The target was the DUF3788 domain-containing protein from Anaerofustis.

Target sequence: MEWKEMYPIDKMPTDEELSTYITSPLYEDLCKYLSVEFNAKRSVEYSKCAAIPGWNVKYKKGIKSLCVVYPEKDIPKVMVVIGNKLENEAEAIIYTSSDYVMSRYKESKSNSGLGTWLVLDLLNEEVLSDIKRLIELKAKAK

Starting minibinder sequence: GVKVTVILYPDGDAEVKMAVPPTETKPEPGVFLQVFRDGNTAVAVLVLRKDGKVKISIYVRVNGKSKVVELVIPDDGKLEEREFDITVN

Structure prediction before any mutation:
């Protein structure tokens, strides 16, 4: 059963239900990293976006979005938005990251004023490490 | 360690010398980014010119481990050459 069908807009999942559905040590590591290193605020929010609808997990530091986690079984998706002010530093990180991360960035790169919405499958420790570097950049930016 | 030479030209241009040729280069007004990849080593050199300053940032990844080295100097229109020898542990 798909995530959206299990948890429609009027049935918000608990943190335990999210962890059980995702079943990923990498997801647990990411959540701990965000909370411990940046004291990021976690919220579970519903998205009506046709591409990735349903409840997702958002992490913020102040008003700054650090990432969004989209629940999928075993391999969730993680979105990191790269704003135009951080584009150059983010590209330096990305182009020294794994081939997977570089490839996904090149596919999603935008020259618009809206920045780049980088969506990555949380595949392995290497991708998690690359995500953490981008999150750190965003969290420490002024 | 990883050896990088950064040359800053009076006209605002930049040059990076490495043991291997670059795989990416993105020069824009006030921004210079070059990327070098060789085996399990990746280097990105970012030179930003803003508000009378030049910021050199060198991102190094070796065997999955990462380090960033930064240097900020005045942008005084003179030829500068800076050498870096970077070890990632």
């Amino acid at each position: 059963m798909e995530w959206k069908e299990m948890y429609p807009i009027d049935k918000m999942p608990t943190d335990e239900e999210l962890s059980t559905y995702i079943t990923s040590p990498l997801y647990e590591d990411l959540c701990k990293y965000l909370s411990v290193e940046f004291n990021a605020k976690r919220s579970v929010e519903y998205s009506k976006c046709a591409a990735i609808p349903g409840w997702n997990v958002k992490y913020k530091k102040g008003i700054k979005s650090l990432c969004v986690v989209y629940p999928e079984k075993d391999i969730p998706k993680v979105m990191v938005v790269i704003g135009n002010k951080l584009e150059n530093e983010a590209e330096a990180i990305i182009y020294t990251s794994s081939d997977y991360v570089m490839s996904r960035y090149k596919e999603s790169k935008s020259n618009s004023g809206l920045g780049t919405w980088l969506v990555l499958d949380l595949l392995n420790e290497e991708v998690l490490s690359d995500i953490k570097r981008l999150i750190e950049l965003k969290a420490k930016a002024k | 360690g990883v050896k990088v030479t950064v040359i800053l030209y009076p006209d605002g241009d930049a040059e990076v010398k490495m043991a291997v040729p670059p795989t990416e280069t993105k020069p824009e007004p006030g921004v210079f980014l070059q990327v070098f990849r060789d085996g399990n080593t990746a280097v990105a050199v970012l030179v930003l010119r803003k508000d009378g300053k030049v910021k050199i940032s060198i991102y190094v990844r070796v065997n999955g481990k990462s380090k960033v080295v930064e240097l900020v100097i005045p942008d005084d229109g003179k030829l500068e050459e800076r050498e870096f020898d970077i070890t990632v542990n």

All structures and effects on binding reported here came from computational prediction, not from experiment.

The first variant, L46E, had the following predicted effect on the binder: it lowered affinity sharply. Binder L46, on strand 5, had rested against target N88 and E89 in a helix, and the variant could not be placed reliably on the target. Putting a carboxylate beside E89 probably exchanged nonpolar packing for charge repulsion. The starting design remained the current lead.

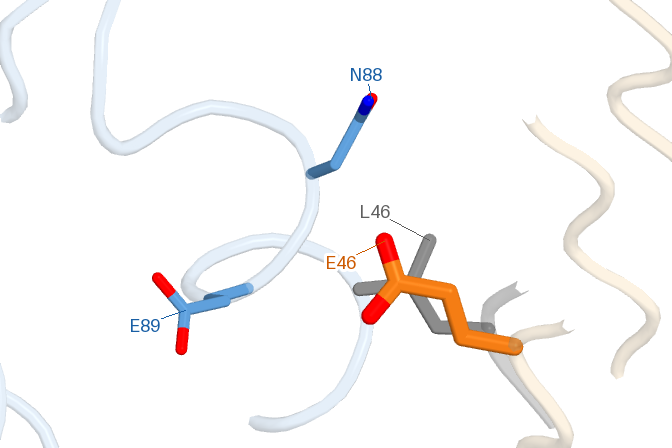
L46E beside target N88 and E89, with the old side chain in gray, the new one in orange and target residues in blue. Here and below, any dashes link polar atoms that lie close in one sampled model; the text goes by what most predictions agree on, which may be fewer bonds.

Carrying Y9K, the design was predicted to be a much weaker binder than the current lead. Binder Y9, on strand 1, had made no consistent contact with the target, yet the variant had no dependable binding pose. The contacts did not explain this result, and the mutation was set aside.

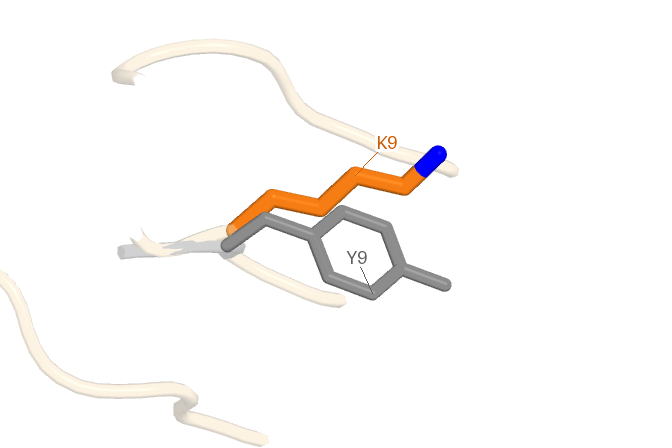
Y9K overlaid on the earlier design's pose, with no target residue near enough to draw.

K26R+L46G+Y59L was expected to lower affinity for the target substantially. Binder K26 had formed a salt bridge with target E91, L46 had covered target N88 and E89, and Y59 had lain against target A92 and I93. No reliable complex emerged. Arginine preserved the charge, whereas glycine and leucine removed bulk, so lost packing was a plausible cause, although the mutations could not be separated. None was kept.

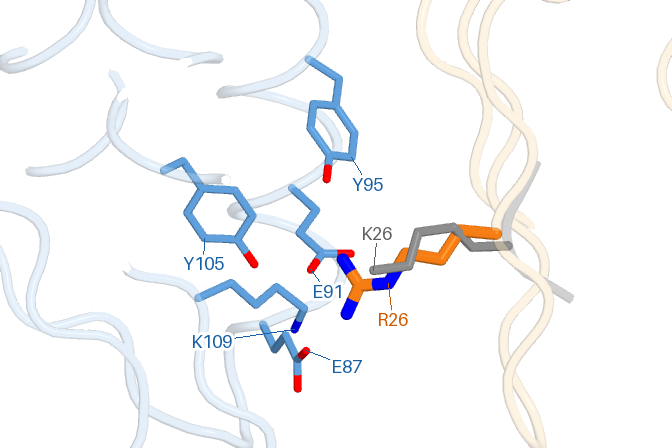
K26R overlaid on the earlier design's pose, with target E87, E91, Y95, Y105 and K109.

For K3P, the prediction was a rise in affinity. Neither lysine nor proline at this strand 1 position engaged the target consistently. Proline restricts the backbone and may have acted through the binder's fold, but the contacts offered no explanation. This variant became the current lead.

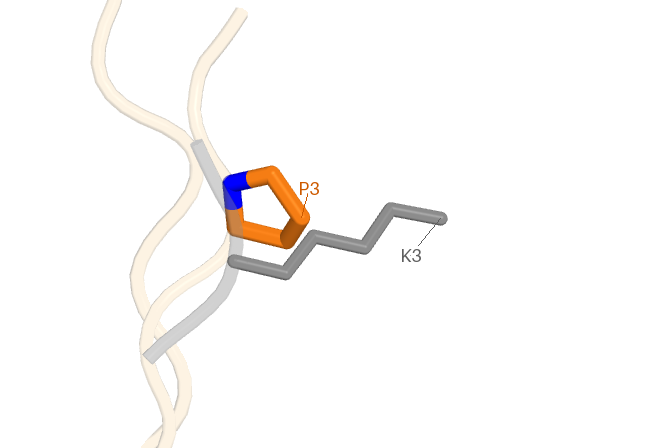
K3P, with no target residue close enough to be shown.

With K26N+L33Y, the design was modelled as a far weaker binder than the current lead. In that lead, binder K26 formed salt bridges with target E87 and E91 and a hydrogen bond with N88; the shorter, neutral asparagine only grazed N88. At binder position 33, tyrosine added a hydrogen bond to target E91 but gave up the leucine's packing against A92. The new bond apparently did not offset the combined losses, and the variant was discarded.

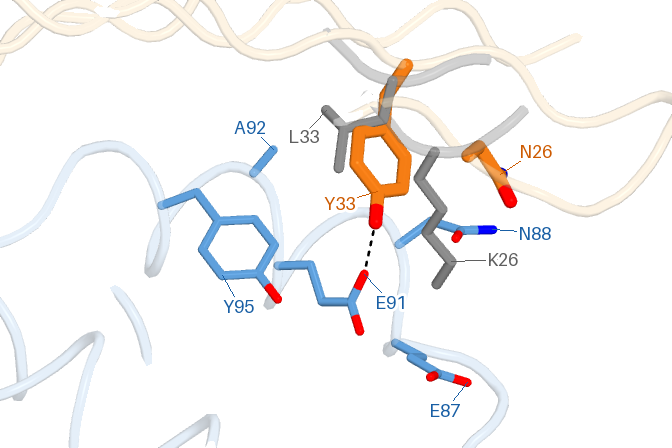
L33Y and K26N with target E87, N88, E91, A92 and Y95.

Y59S was expected to reduce affinity greatly. The binder's tyrosine, on strand 6, had covered target A92 and I93, whereas serine hydrogen-bonded to target T96 and R133. Contacts also shifted elsewhere: binder K55 gained a salt bridge with target E89, while binder E24 lost its own with target K106. A small polar group seemed a poor substitute for an aromatic ring over this nonpolar patch, so Y59 was retained.

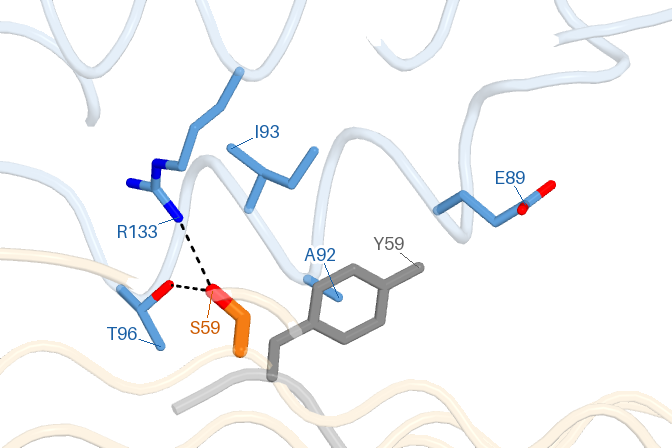
Y59S with target E89, A92, I93, T96 and R133.

The computed effect of A42H+A44W was a steep fall in affinity. Binder A42 and A44, on strand 5, had sat against target T96 and A92, respectively, and no convincing pose was obtained for the variant. Rings in place of methyl groups probably crowded the target helix, although either mutation could have been responsible. The current lead was unchanged.

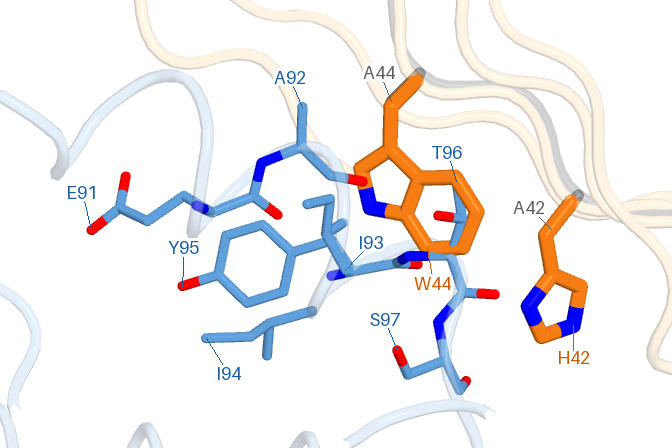
A44W and A42H overlaid on the earlier design's pose, with target residues E91 through S97.

Bearing V31T+R37L+Y59N, the design was predicted to bind much more weakly than the current lead. Binder T31 preserved the valine's contact with target N88. Binder R37 had hydrogen-bonded to the backbone of target Y95 and S97 and leaned on M102, but leucine, which has no side-chain donor, merely brushed Y95. Binder N59 touched target A92 and T96 and hydrogen-bonded to R133, but lost I93. The changes at 37 and 59 were the likelier causes, and the set was dropped.

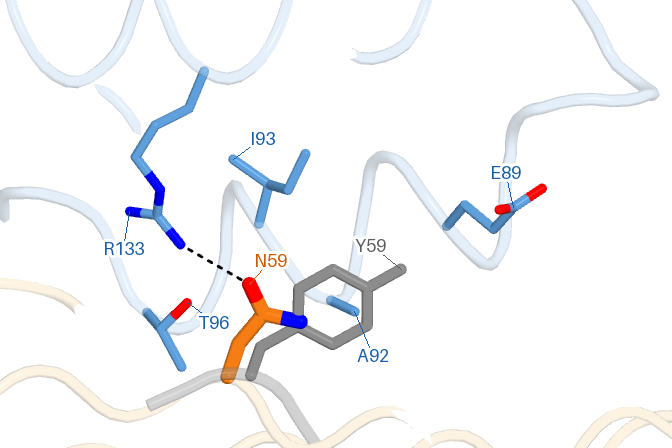
Y59N with target E89, A92, I93, T96 and R133.

V35N+A44H+L48Q was expected to weaken binding considerably. Binder V35 had packed against target Y95, which asparagine no longer engaged. Binder H44 still met target A92, and Q48 exchanged the leucine's contact with target N88 for a hydrogen bond to E89. Binder E24, K26 and V31 also lost interactions, suggesting that the larger histidine or the missing valine had disturbed the fit. The variant was not carried forward.

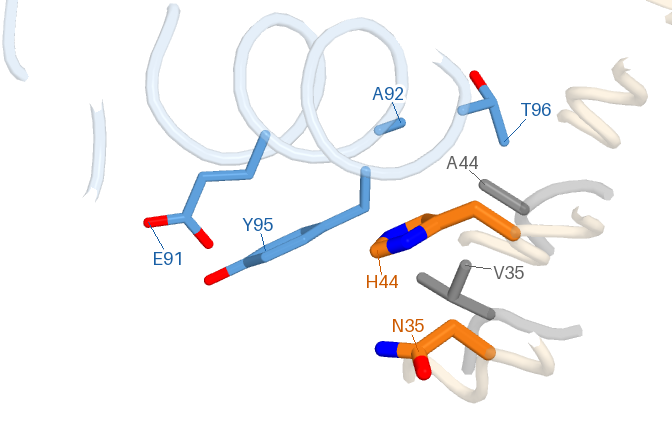
A44H and V35N with target E91, A92, Y95 and T96.

The modelled consequence of V20I+L48Q+S66T was higher affinity. Binder Q48 again hydrogen-bonded to target E89, a suitable partner for an amide, which suggested that it had not driven the preceding loss. Binder T66 lay against target R133 as serine had, and loop position 20 made no lasting contact with either side chain. Elsewhere, binder R37 gained a salt bridge with target D99, and Y59 and R61 met target T96, while K26 lost its bond to N88. No single mutation could be credited, and all three entered the current lead.

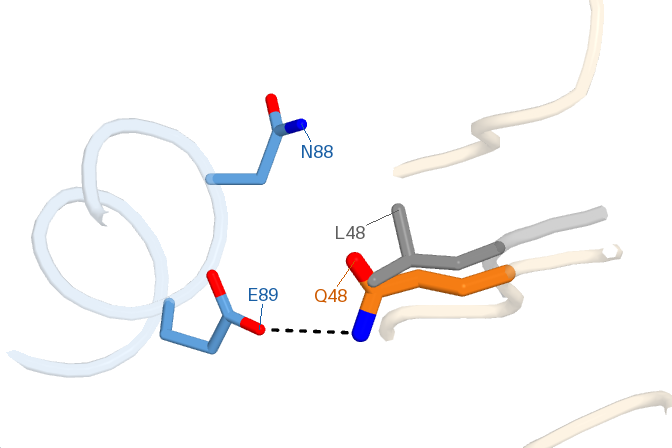
L48Q with target N88 and E89.

With Y59R+R61N, the design was computed to be a far weaker binder than the current lead. Binder R59 still touched target I93 and T96, but lost A92 and brought positive charge close to target R133. Binder N61 kept a hydrogen bond to the backbone of target T96 but lacked the arginine's salt bridge with E126 and its contact with S97. Poorer packing and a worse charge match probably both contributed. Neither mutation was adopted.

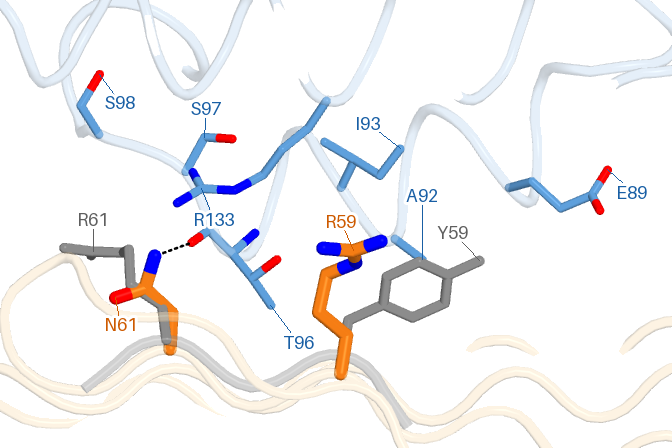
Y59R and R61N with target E89, A92, I93, T96, S97, S98 and R133.

Y9K+P27K was expected to raise affinity for the target. Neither binder position made persistent target contacts before or after mutation, although neighboring K26 recovered its hydrogen bond to target N88. Replacing proline may have relaxed strand 3, but this was not tested separately. Y9K alone had fared very poorly in the starting design, so its effect may have depended on the surrounding sequence. This variant became the current lead.

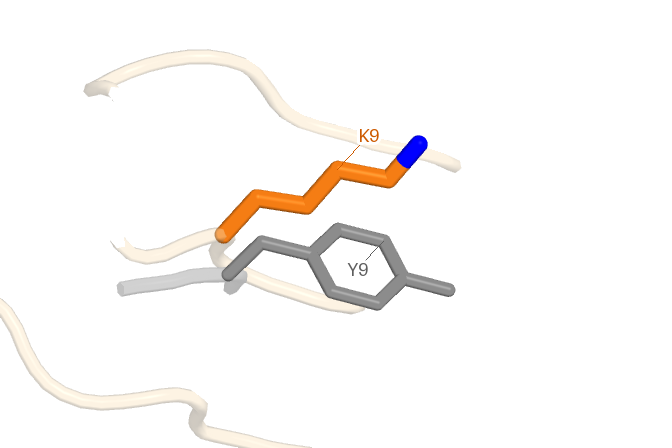
Y9K, with no target residue within drawing range.

For A44L, the predicted result was a large drop in affinity. The binder's leucine kept the alanine's contact with target A92 and also reached Y95, but binder V31 and L33 lost their packing against target N88 and A92, respectively. In line with the tryptophan and histidine variants, extra bulk here appeared to prop the sheet away from the helix. A44 was retained.

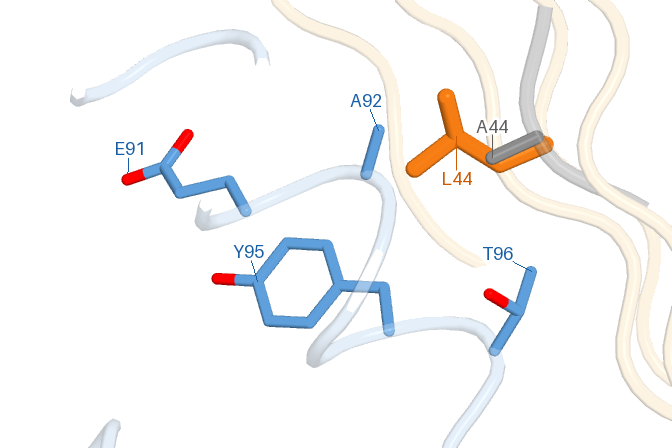
A44L with target E91, A92, Y95 and T96.

Carrying L33I+R61H, the design was predicted to be a weaker binder than the current lead. The β-branched I33 of the binder touched target N88 instead of E91 and A92. Binder H61 hydrogen-bonded to the backbone of target T96 but, being shorter than arginine and mostly neutral, lost the links to S97 and E126. Either change could have accounted for the decline, and both were dropped.

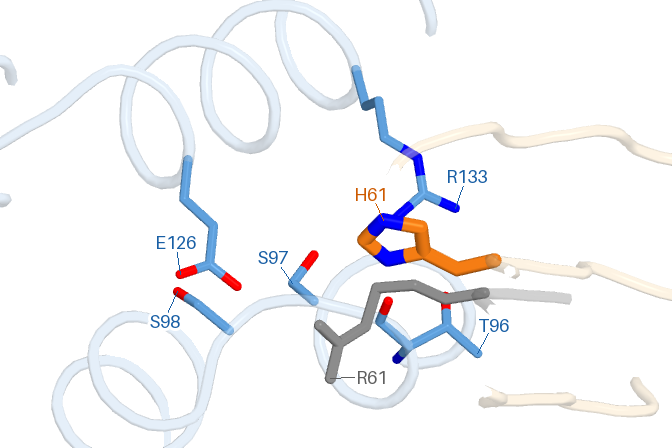
R61H with target T96, S97, S98, E126 and R133.

V31L+R61Y was expected to lower affinity. Binder L31 met target N88 just as valine had. Binder Y61 rested against target T96 without the arginine's hydrogen bond to the S97 backbone or its salt bridge with E126. Position 61 was thus the more likely source of the loss, though it was not isolated. The current lead stood.

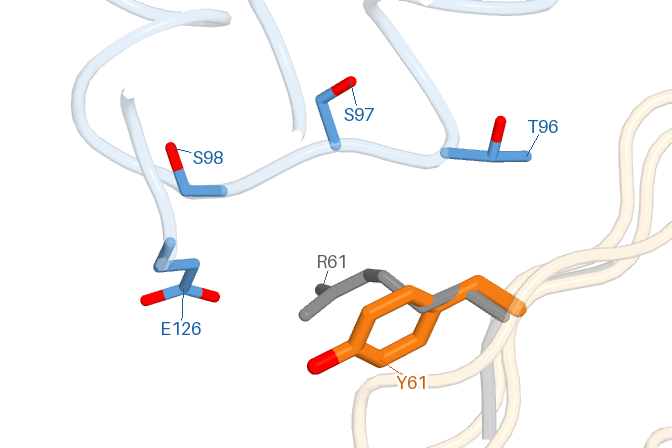
R61Y with target T96, S97, S98 and E126.

The computed effect of R37V+V43S was a decrease in affinity. Valine at binder position 37 gave up the arginine's hydrogen bonds to the backbone of target Y95 and S97, its salt bridge with D99 and its packing against M102. Binder position 43 only skimmed target T96 in either form. Loss of the arginine was the simplest explanation, although serine could also have destabilized strand 5. The variant was not kept.

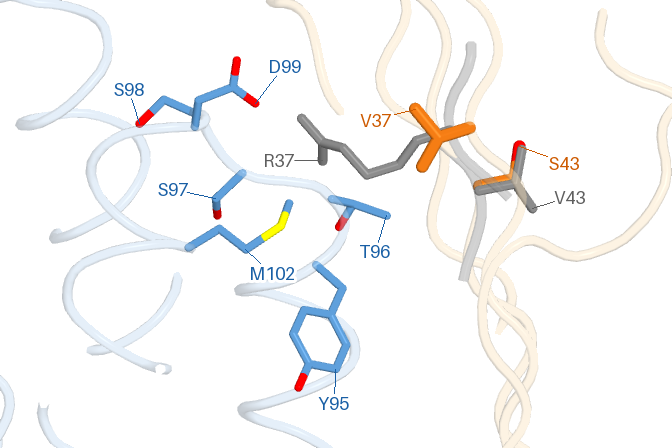
R37V and V43S with target Y95, T96, S97, S98, D99 and M102.

The best design overall carried K3P+Y9K+V20I+P27K+L48Q+S66T. It had a confidently modelled interface and was predicted to bind far better than the starting design.

Final sequence: GVPVTVILKPDGDAEVKMAIPPTETKKEPGVFLQVFRDGNTAVAVLVQRKDGKVKISIYVRVNGKTKVVELVIPDDGKLEEREFDITVN

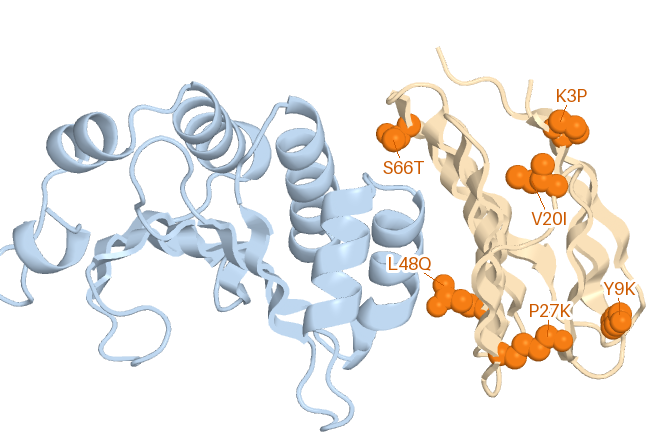
The final complex, with the target in pale blue, the binder in pale orange and side chains that differ from the start as orange spheres.

The predictions favored a binder sheet fitted closely against the target helix spanning E87 to T96. At its center, they favored alanine at binder position 44 against target A92 and an aromatic side chain at 59 over A92 and I93. Around these, the best design used small or aliphatic residues: binder V31 and L46 against target N88, L33 against E91 and A92, V35 against Y95, and A42 against T96.

At the rim, the predictions favored long side chains complementary to the target's charges, though the evidence came from combined mutations. Binder K26 paired with target E87 and E91, R37 with D99, and R61 with E126, and the arginines also bonded to the target backbone around S97. Binder E24 paired with target K106, and a neutral amide at 48 suited target E89. The predictions disfavored added bulk at binder position 44, an acid at 46, loss of the ring at 59, and shorter or uncharged replacements for the basic residues at 26, 37 and 61.